The target is a surface-adhesin E family protein from Burkholderia gladioli.

Target sequence: MDLSQRCAAFALMGLASTVASAANWQPVDTVEADGIHFFVDRASLVKNGPFTKVWVKANADRVQRYSTPDGPRFYHSAISQYLFKCGAGQVAIAQSVTYSDLDGGGTPIDNVKYPAPEHDLAETVPGSVGDGLLKFVCAR

Starting minibinder sequence: MSAIEELVSKVKFEMPMVADEDDREKLEDELEELFEEIKKNPDGEEAKKLLKKLERRVFRLMRKN

All structures and binding effects described here are computed predictions, not measurements.

## Mutant 1: S9L

Problem: Is the binder predicted to bind the target better with S9L?

Solution: No, far worse. Binder S9, in helix 1, makes no steady target contact, yet with leucine there the complex cannot be modelled reliably. The contacts do not explain this, and the starting design remains the incumbent.

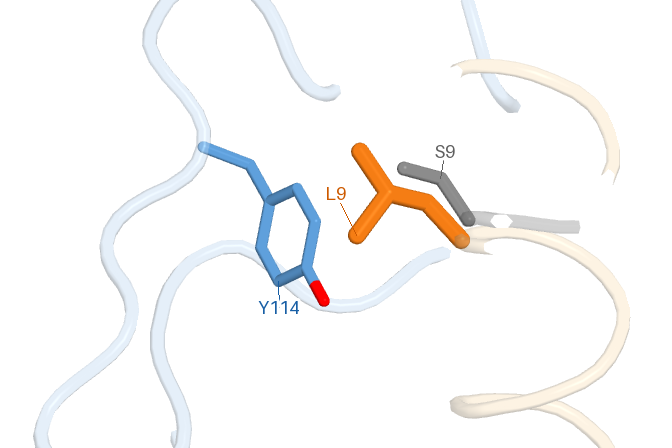
S9L laid onto the earlier pose near target Y114, with the old side chain gray, the new one orange and target residues blue. In every panel, a dashed line is a polar contact in that particular model; the description keeps to bonds found in a majority of the models.

## Mutant 2: E21S+R63E

Problem: Does E21S+R63E enhance predicted binding?

Solution: No, binding is about the same, so the incumbent stays. In binder helix 2, E21 forms a salt bridge with target R62 and a hydrogen bond to Q64, but sits near the like-charged D34. Serine keeps only the packing on D34. In helix 3, E63 largely gives up arginine's contact with target V125, while binder N65 gains a hydrogen bond to the target's G127 backbone. That bond and the relief of repulsion may offset the losses.

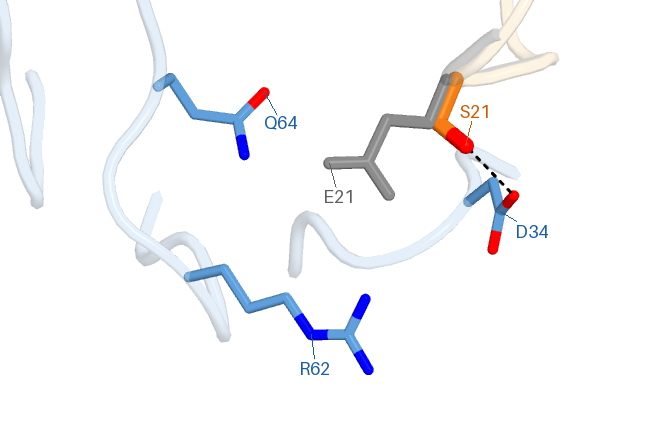
E21S with target D34, R62 and Q64.

## Mutant 3: K12S

Problem: Weaker or stronger in prediction: the binder with K12S?

Solution: Much weaker. Binder K12 reaches from helix 1 to hydrogen-bond with the backbone of target S67. Serine is probably too short to span that gap, and the mutant finds no dependable binding position.

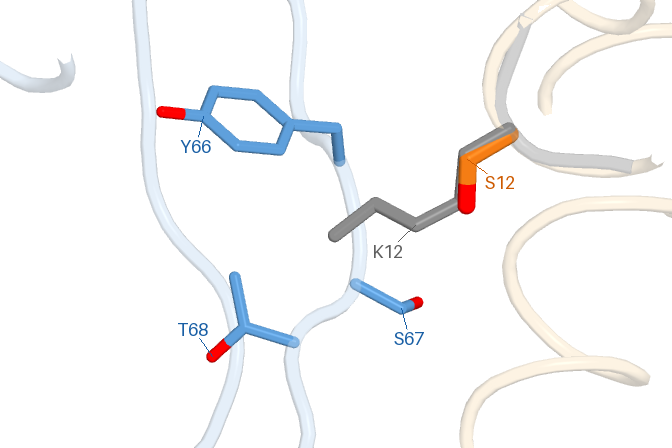
K12S laid onto the earlier pose, with target Y66, S67 and T68.

## Mutant 4: D20A+R24L+E28D

Problem: What is the expected binding outcome of D20A+R24L+E28D?

Solution: Probably much diminished binding, with no reliable pose. Binder loop residue D20 only grazes target D34, but the helix 2 positions are well connected. R24 hydrogen-bonds to target Q64 and the D34 backbone and packs on I36. E28 rests on target Y66 and hydrogen-bonds to both the backbone and side chain of S67. Leucine cannot donate arginine's bonds and aspartate has less reach than glutamate, so either may contribute.

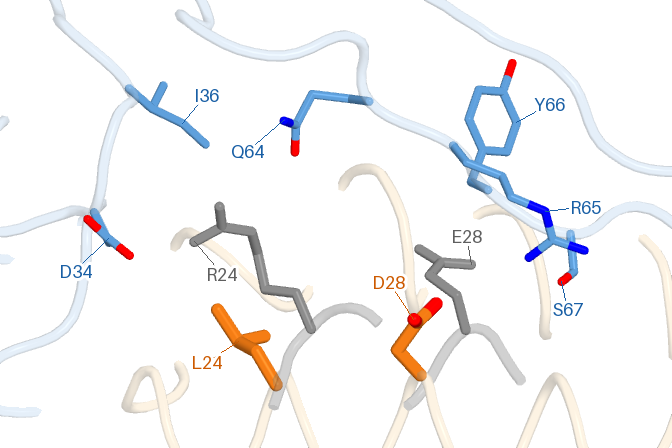
E28D and R24L with target D34, I36, Q64, Y66 and S67.

## Mutant 5: R24V+E28M+L31P

Problem: How does R24V+E28M+L31P fare against the incumbent in prediction?

Solution: It fares far worse, and its placement is uncertain. Valine and methionine remove the polar groups that binder positions 24 and 28 offer target D34, Q64 and S67. Proline replaces a leucine that packs on target S67, and may also distort helix 2. The three effects cannot be separated.

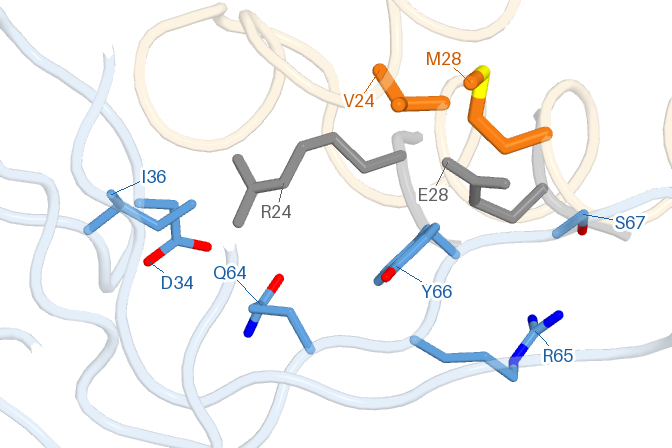
E28M and R24V laid onto the earlier pose, with target D34, I36, Q64, Y66 and S67.

## Mutant 6: R24Y

Problem: What consequence does R24Y have for predicted binding?

Solution: Binding becomes much weaker, with no convincing complex. Here binder position 24 changes alone. Tyrosine offers a rigid ring and one hydroxyl, whereas arginine is flexible and has several hydrogen-bond donors. Engaging target Q64 and the D34 backbone while lying against I36 seems to need those properties, which fits the leucine and valine mutants too.

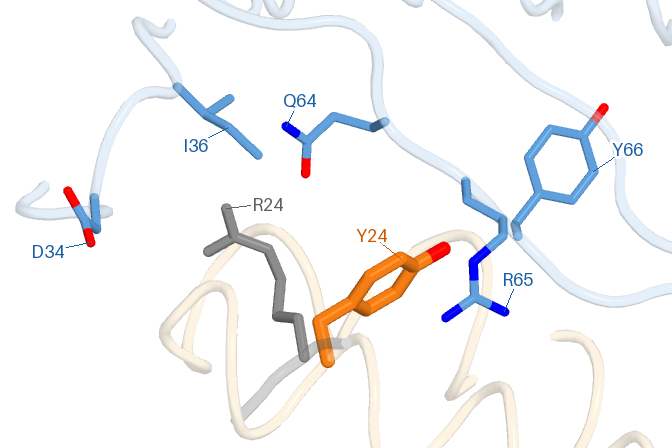
R24Y laid onto the earlier pose, with target D34, I36 and Q64.

## Mutant 7: A19K+E28L+K52E

Problem: Is the binder expected to bind better with A19K+E28L+K52E?

Solution: No, worse, and the pose is in doubt. Binder loop residue A19 bonds to target D34 backbone to backbone, which lysine could also do, and K52 in helix 3 has no steady target contact. Leucine at 28 cannot make glutamate's side-chain bonds to target S67, so it is the likeliest cause, though it is not isolated.

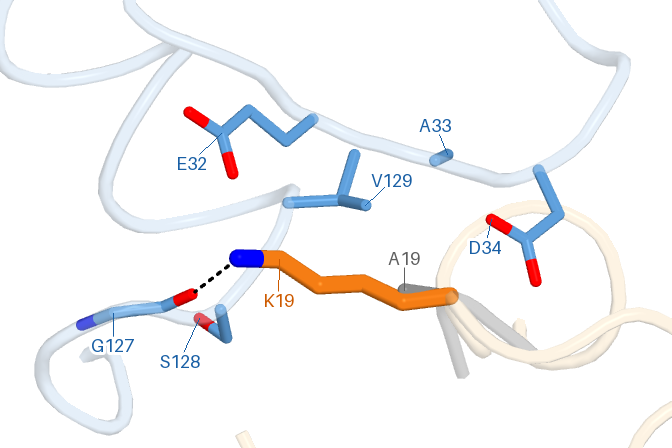
A19K with target E32, A33, D34 and G127.

## Mutant 8: F35V

Problem: Does F35V enhance modelled binding?

Solution: No, it reduces binding and leaves the pose unsettled. The ring of binder F35, in helix 2, lies across target S67, T68 and P69. Valine probably covers too little of that stretch, and its branched shape is also less suited to a helix.

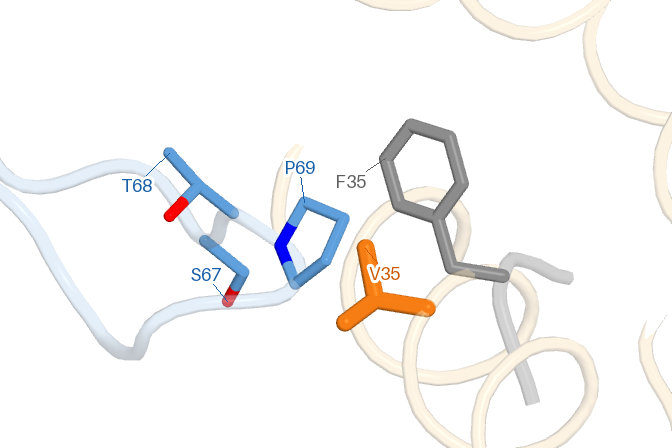
F35V with target S67, T68 and P69.

## Mutant 9: M17F+E28Y

Problem: Weaker or stronger, as modelled: the binder with M17F+E28Y?

Solution: Much weaker, with no trustworthy placement. Binder M17, in helix 1, fits against target V129 and G130, where a rigid ring may crowd. E28Y again removes the carboxylate facing target S67. Either substitution could be responsible.

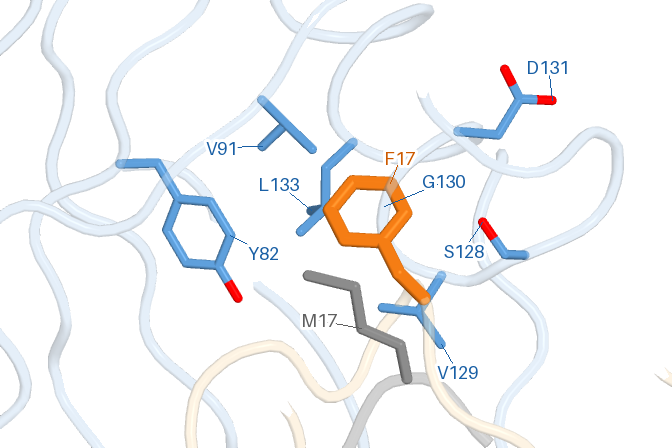
M17F laid onto the earlier pose, with target Y82, V129 and G130.

## Mutant 10: R63I

Problem: What is the expected binding outcome of R63I?

Solution: Probably much diminished binding, without a clear pose. Binder R63 packs on target V125, a neighbour that might seem to suit isoleucine. Losing that contact is not a sufficient explanation, since E21S+R63E largely loses it at little predicted cost. This position may prefer a charged, flexible side chain, but the contacts leave the matter open.

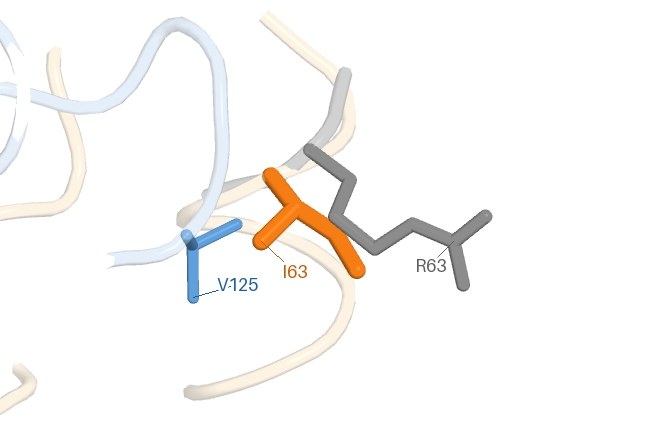
R63I laid onto the earlier pose, with target V125.

## Mutant 11: M17Q+F35Y

Problem: How is M17Q+F35Y predicted to fare against the incumbent?

Solution: It fares better and becomes the incumbent. Binder Q17 keeps methionine's packing on target V129 and adds a hydrogen bond to the G130 backbone, while Y35 still covers target S67, T68 and P69. Elsewhere, binder N65 gains a bond to the target's G127 backbone and binder F13 loses contact with target A92. An amide of about methionine's length plausibly suits the available backbone, but neither substitution is tested alone.

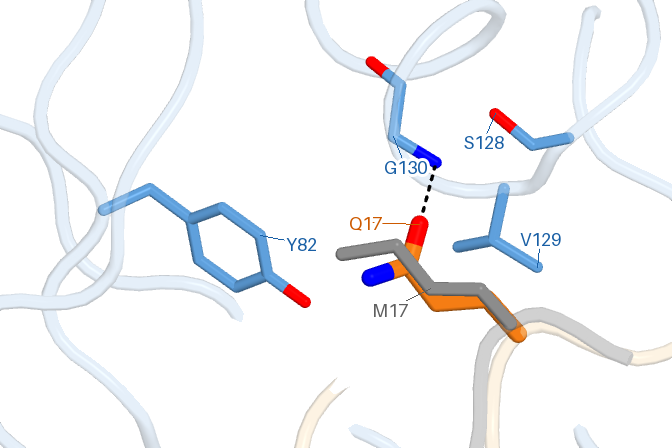
M17Q with target Y82, S128, V129 and G130.

## Mutant 12: E32D

Problem: What consequence does E32D have for computed binding?

Solution: Binding becomes stronger, and D32 joins Q17 and Y35 in the incumbent. Binder E32, in helix 2, forms a salt bridge with target R65. Aspartate keeps it and adds a hydrogen bond to target S67, while binder F13 gains contact with target V91. The shorter side chain apparently places its carboxylate where it can serve two partners.

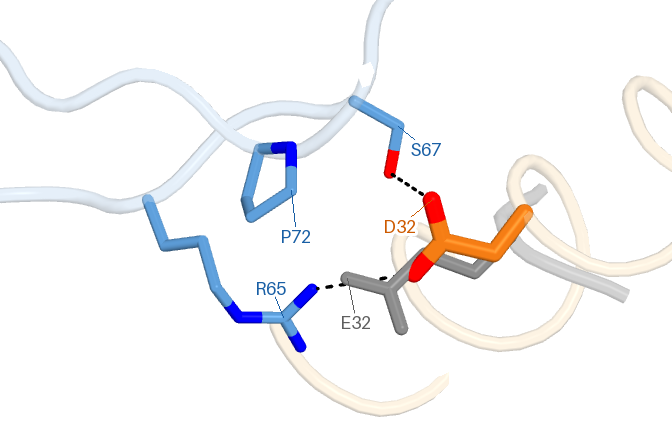
E32D with target R65, S67 and P72.

## Mutant 13: A19Q+F59L

Problem: Is the binder predicted to bind better with A19Q+F59L?

Solution: No, worse. Binder Q19 keeps the backbone bond to target D34 and adds packing on target E32 and A33. In helix 3, however, L59 only brushes the target V125 that phenylalanine packs against, and binder F13 loses target V91. The lost packing may outweigh the gain, though the two substitutions are not separated.

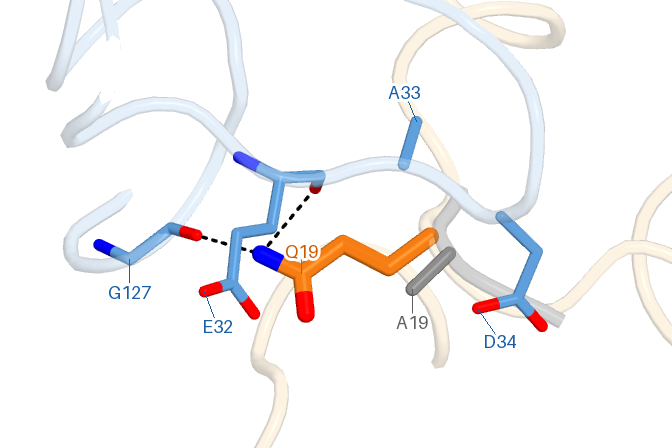
A19Q with target E32, A33, D34 and G127.

## Mutant 14: E28K+D32S

Problem: Does E28K+D32S enhance predicted binding?

Solution: No, it greatly reduces binding, and no reliable complex emerges. In the incumbent, binder E28 and D32 both contact target R65 and hydrogen-bond to S67. Serine cannot form the salt bridge, and lysine brings a positive charge near the target's arginine, so both plausibly hurt.

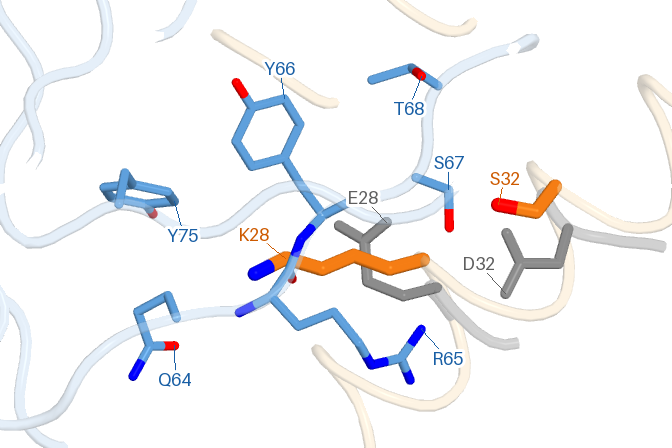
E28K and D32S laid onto the earlier pose, with target R65, Y66 and S67.

## Mutant 15: D32N

Problem: Weaker or stronger in prediction: the binder with D32N?

Solution: Much weaker. Asparagine is close to aspartate in size but uncharged. Binder N32 loses the salt bridge to target R65 and only grazes S67. Binder K12 also loses its bond to the S67 backbone, although binder R63 regains packing on target V125. Since glutamate and aspartate both serve here, negative charge appears to be the main requirement.

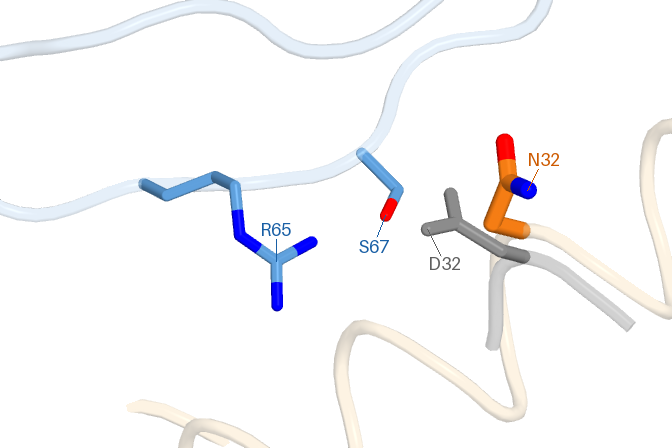
D32N with target R65 and S67.

## Mutant 16: K12Y+Q17L+F59K

Problem: What is the expected binding outcome of K12Y+Q17L+F59K?

Solution: Probably much diminished binding, with an unresolved pose. The binder gives up the lysine that bonds to the backbone of target S67, the amide that bonds to the G130 backbone, and the ring that rests on V125. Any of these losses could matter, and the first echoes K12S.

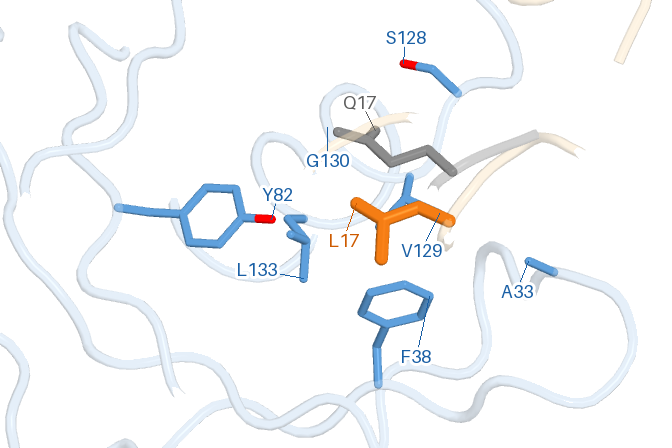
Q17L laid onto the earlier pose, with target Y82, V129 and G130.

## Mutant 17: L7R+S9L+P16S

Problem: How is L7R+S9L+P16S predicted to fare against the incumbent?

Solution: It fares far better, and all three helix 1 substitutions are carried forward. Binder L9 packs on target Y114, which serine only grazes. F13 shifts from target V91 to Y114, Q17 gains a backbone bond to target V129, and binder R63 packs on target V125. Position 7 has no steady contact before or after, and position 16 merely trades a glancing contact with target A33 for one with V129.

Removing proline may let the helix settle, and R7 may better suit a position away from the interface. S9L alone is predicted to be very harmful in the starting design, so its effect seems to depend on the surrounding sequence, and no single substitution earns the credit.

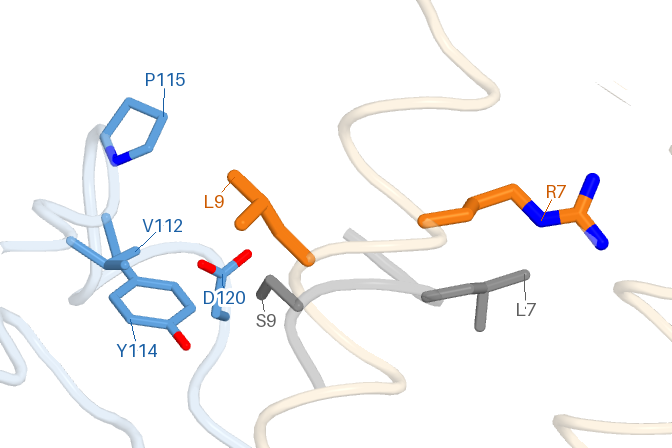
S9L and L7R with target V112, Y114, P115 and D120.

## Mutant 18: A3E+A19K+N65R

Problem: What consequence does A3E+A19K+N65R have for predicted binding?

Solution: Essentially none, so the incumbent stays. Binder K19 keeps the backbone bond to target D34, packs on target E32, A33 and S128, and hydrogen-bonds to the G127 backbone. However, binder R24 loses its packing on target I36. Position 3 has no steady contact either way, and R65 at the binder's tail gives up asparagine's faint contacts with target E32 and G127.

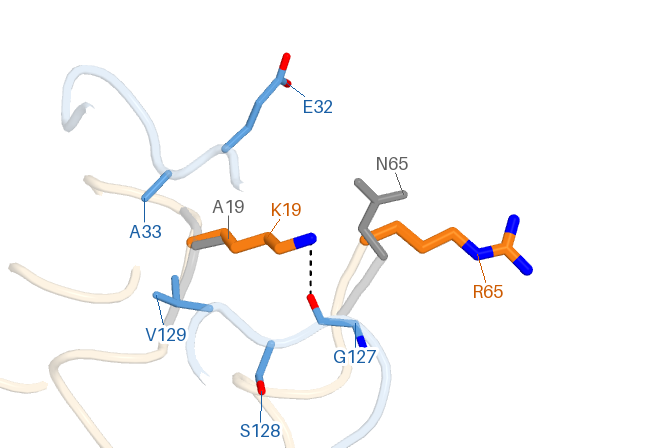
A19K and N65R with target E32, A33, G127 and S128.

## Mutant 19: A19K

Problem: Is the binder expected to bind better with A19K alone?

Solution: No, about the same, and it is not kept. Binder K19 makes the same new contacts and binder E21 gains packing on target D34, but binder R24 again loses target I36. The gains and the loss may cancel, a reminder that added contacts need not improve a design.

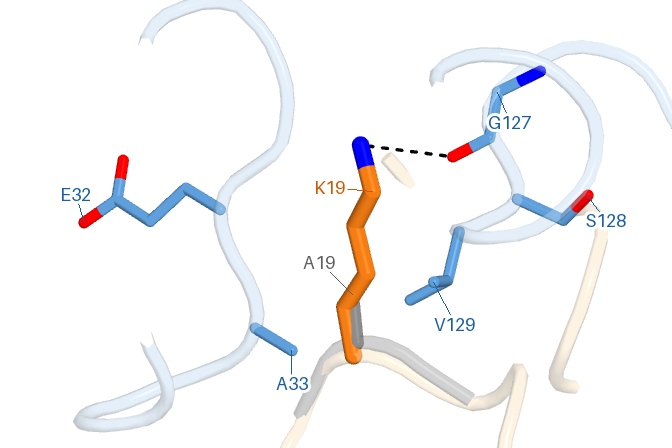
A19K with target E32, A33, G127 and S128.

## What the target wants

The best design is mutant 17, which carries L7R+S9L+P16S+M17Q+E32D+F35Y and is predicted to bind far better than the start, with a confidently modelled interface.

Final sequence: MSAIEERVLKVKFEMSQVADEDDREKLEDELDELYEEIKKNPDGEEAKKLLKKLERRVFRLMRKN

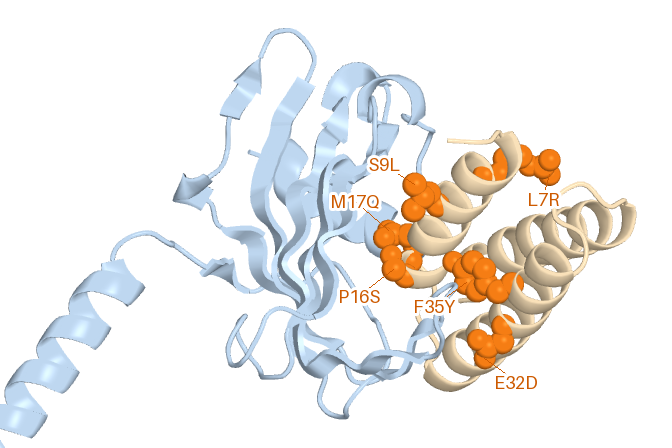
The final complex, with the target pale blue, the binder pale orange and side chains that differ from the start as orange spheres.

The predictions favor a binder that surrounds the target's R65 to P69 stretch with well-matched side chains. That means a long donor, K12, for the S67 backbone, glutamate at 28 for S67, an acid at 32 (preferably aspartate) for R65, and an aromatic ring at 35 across S67, T68 and P69. Beside these, binder R24 holds the target's D34 backbone and I36.

In helix 1, the favored design packs L9 and F13 against target Y114, with serine rather than proline at 16, and uses Q17 to hydrogen-bond with target Y82 and G130. In helix 3, F59, M62 and R63 cover target V125. Several of these residues are supported only by their contacts or by combined substitutions.

The predictions disfavor shortening K12, replacing R24, neutralizing position 32, shrinking the ring at 35 and placing isoleucine at 63. Every mutant that alters E28 or F59 also scores as a weaker predicted binder, though always alongside other changes. Position 19, which bonds through its backbone, accepts lysine but shows no predicted benefit from it.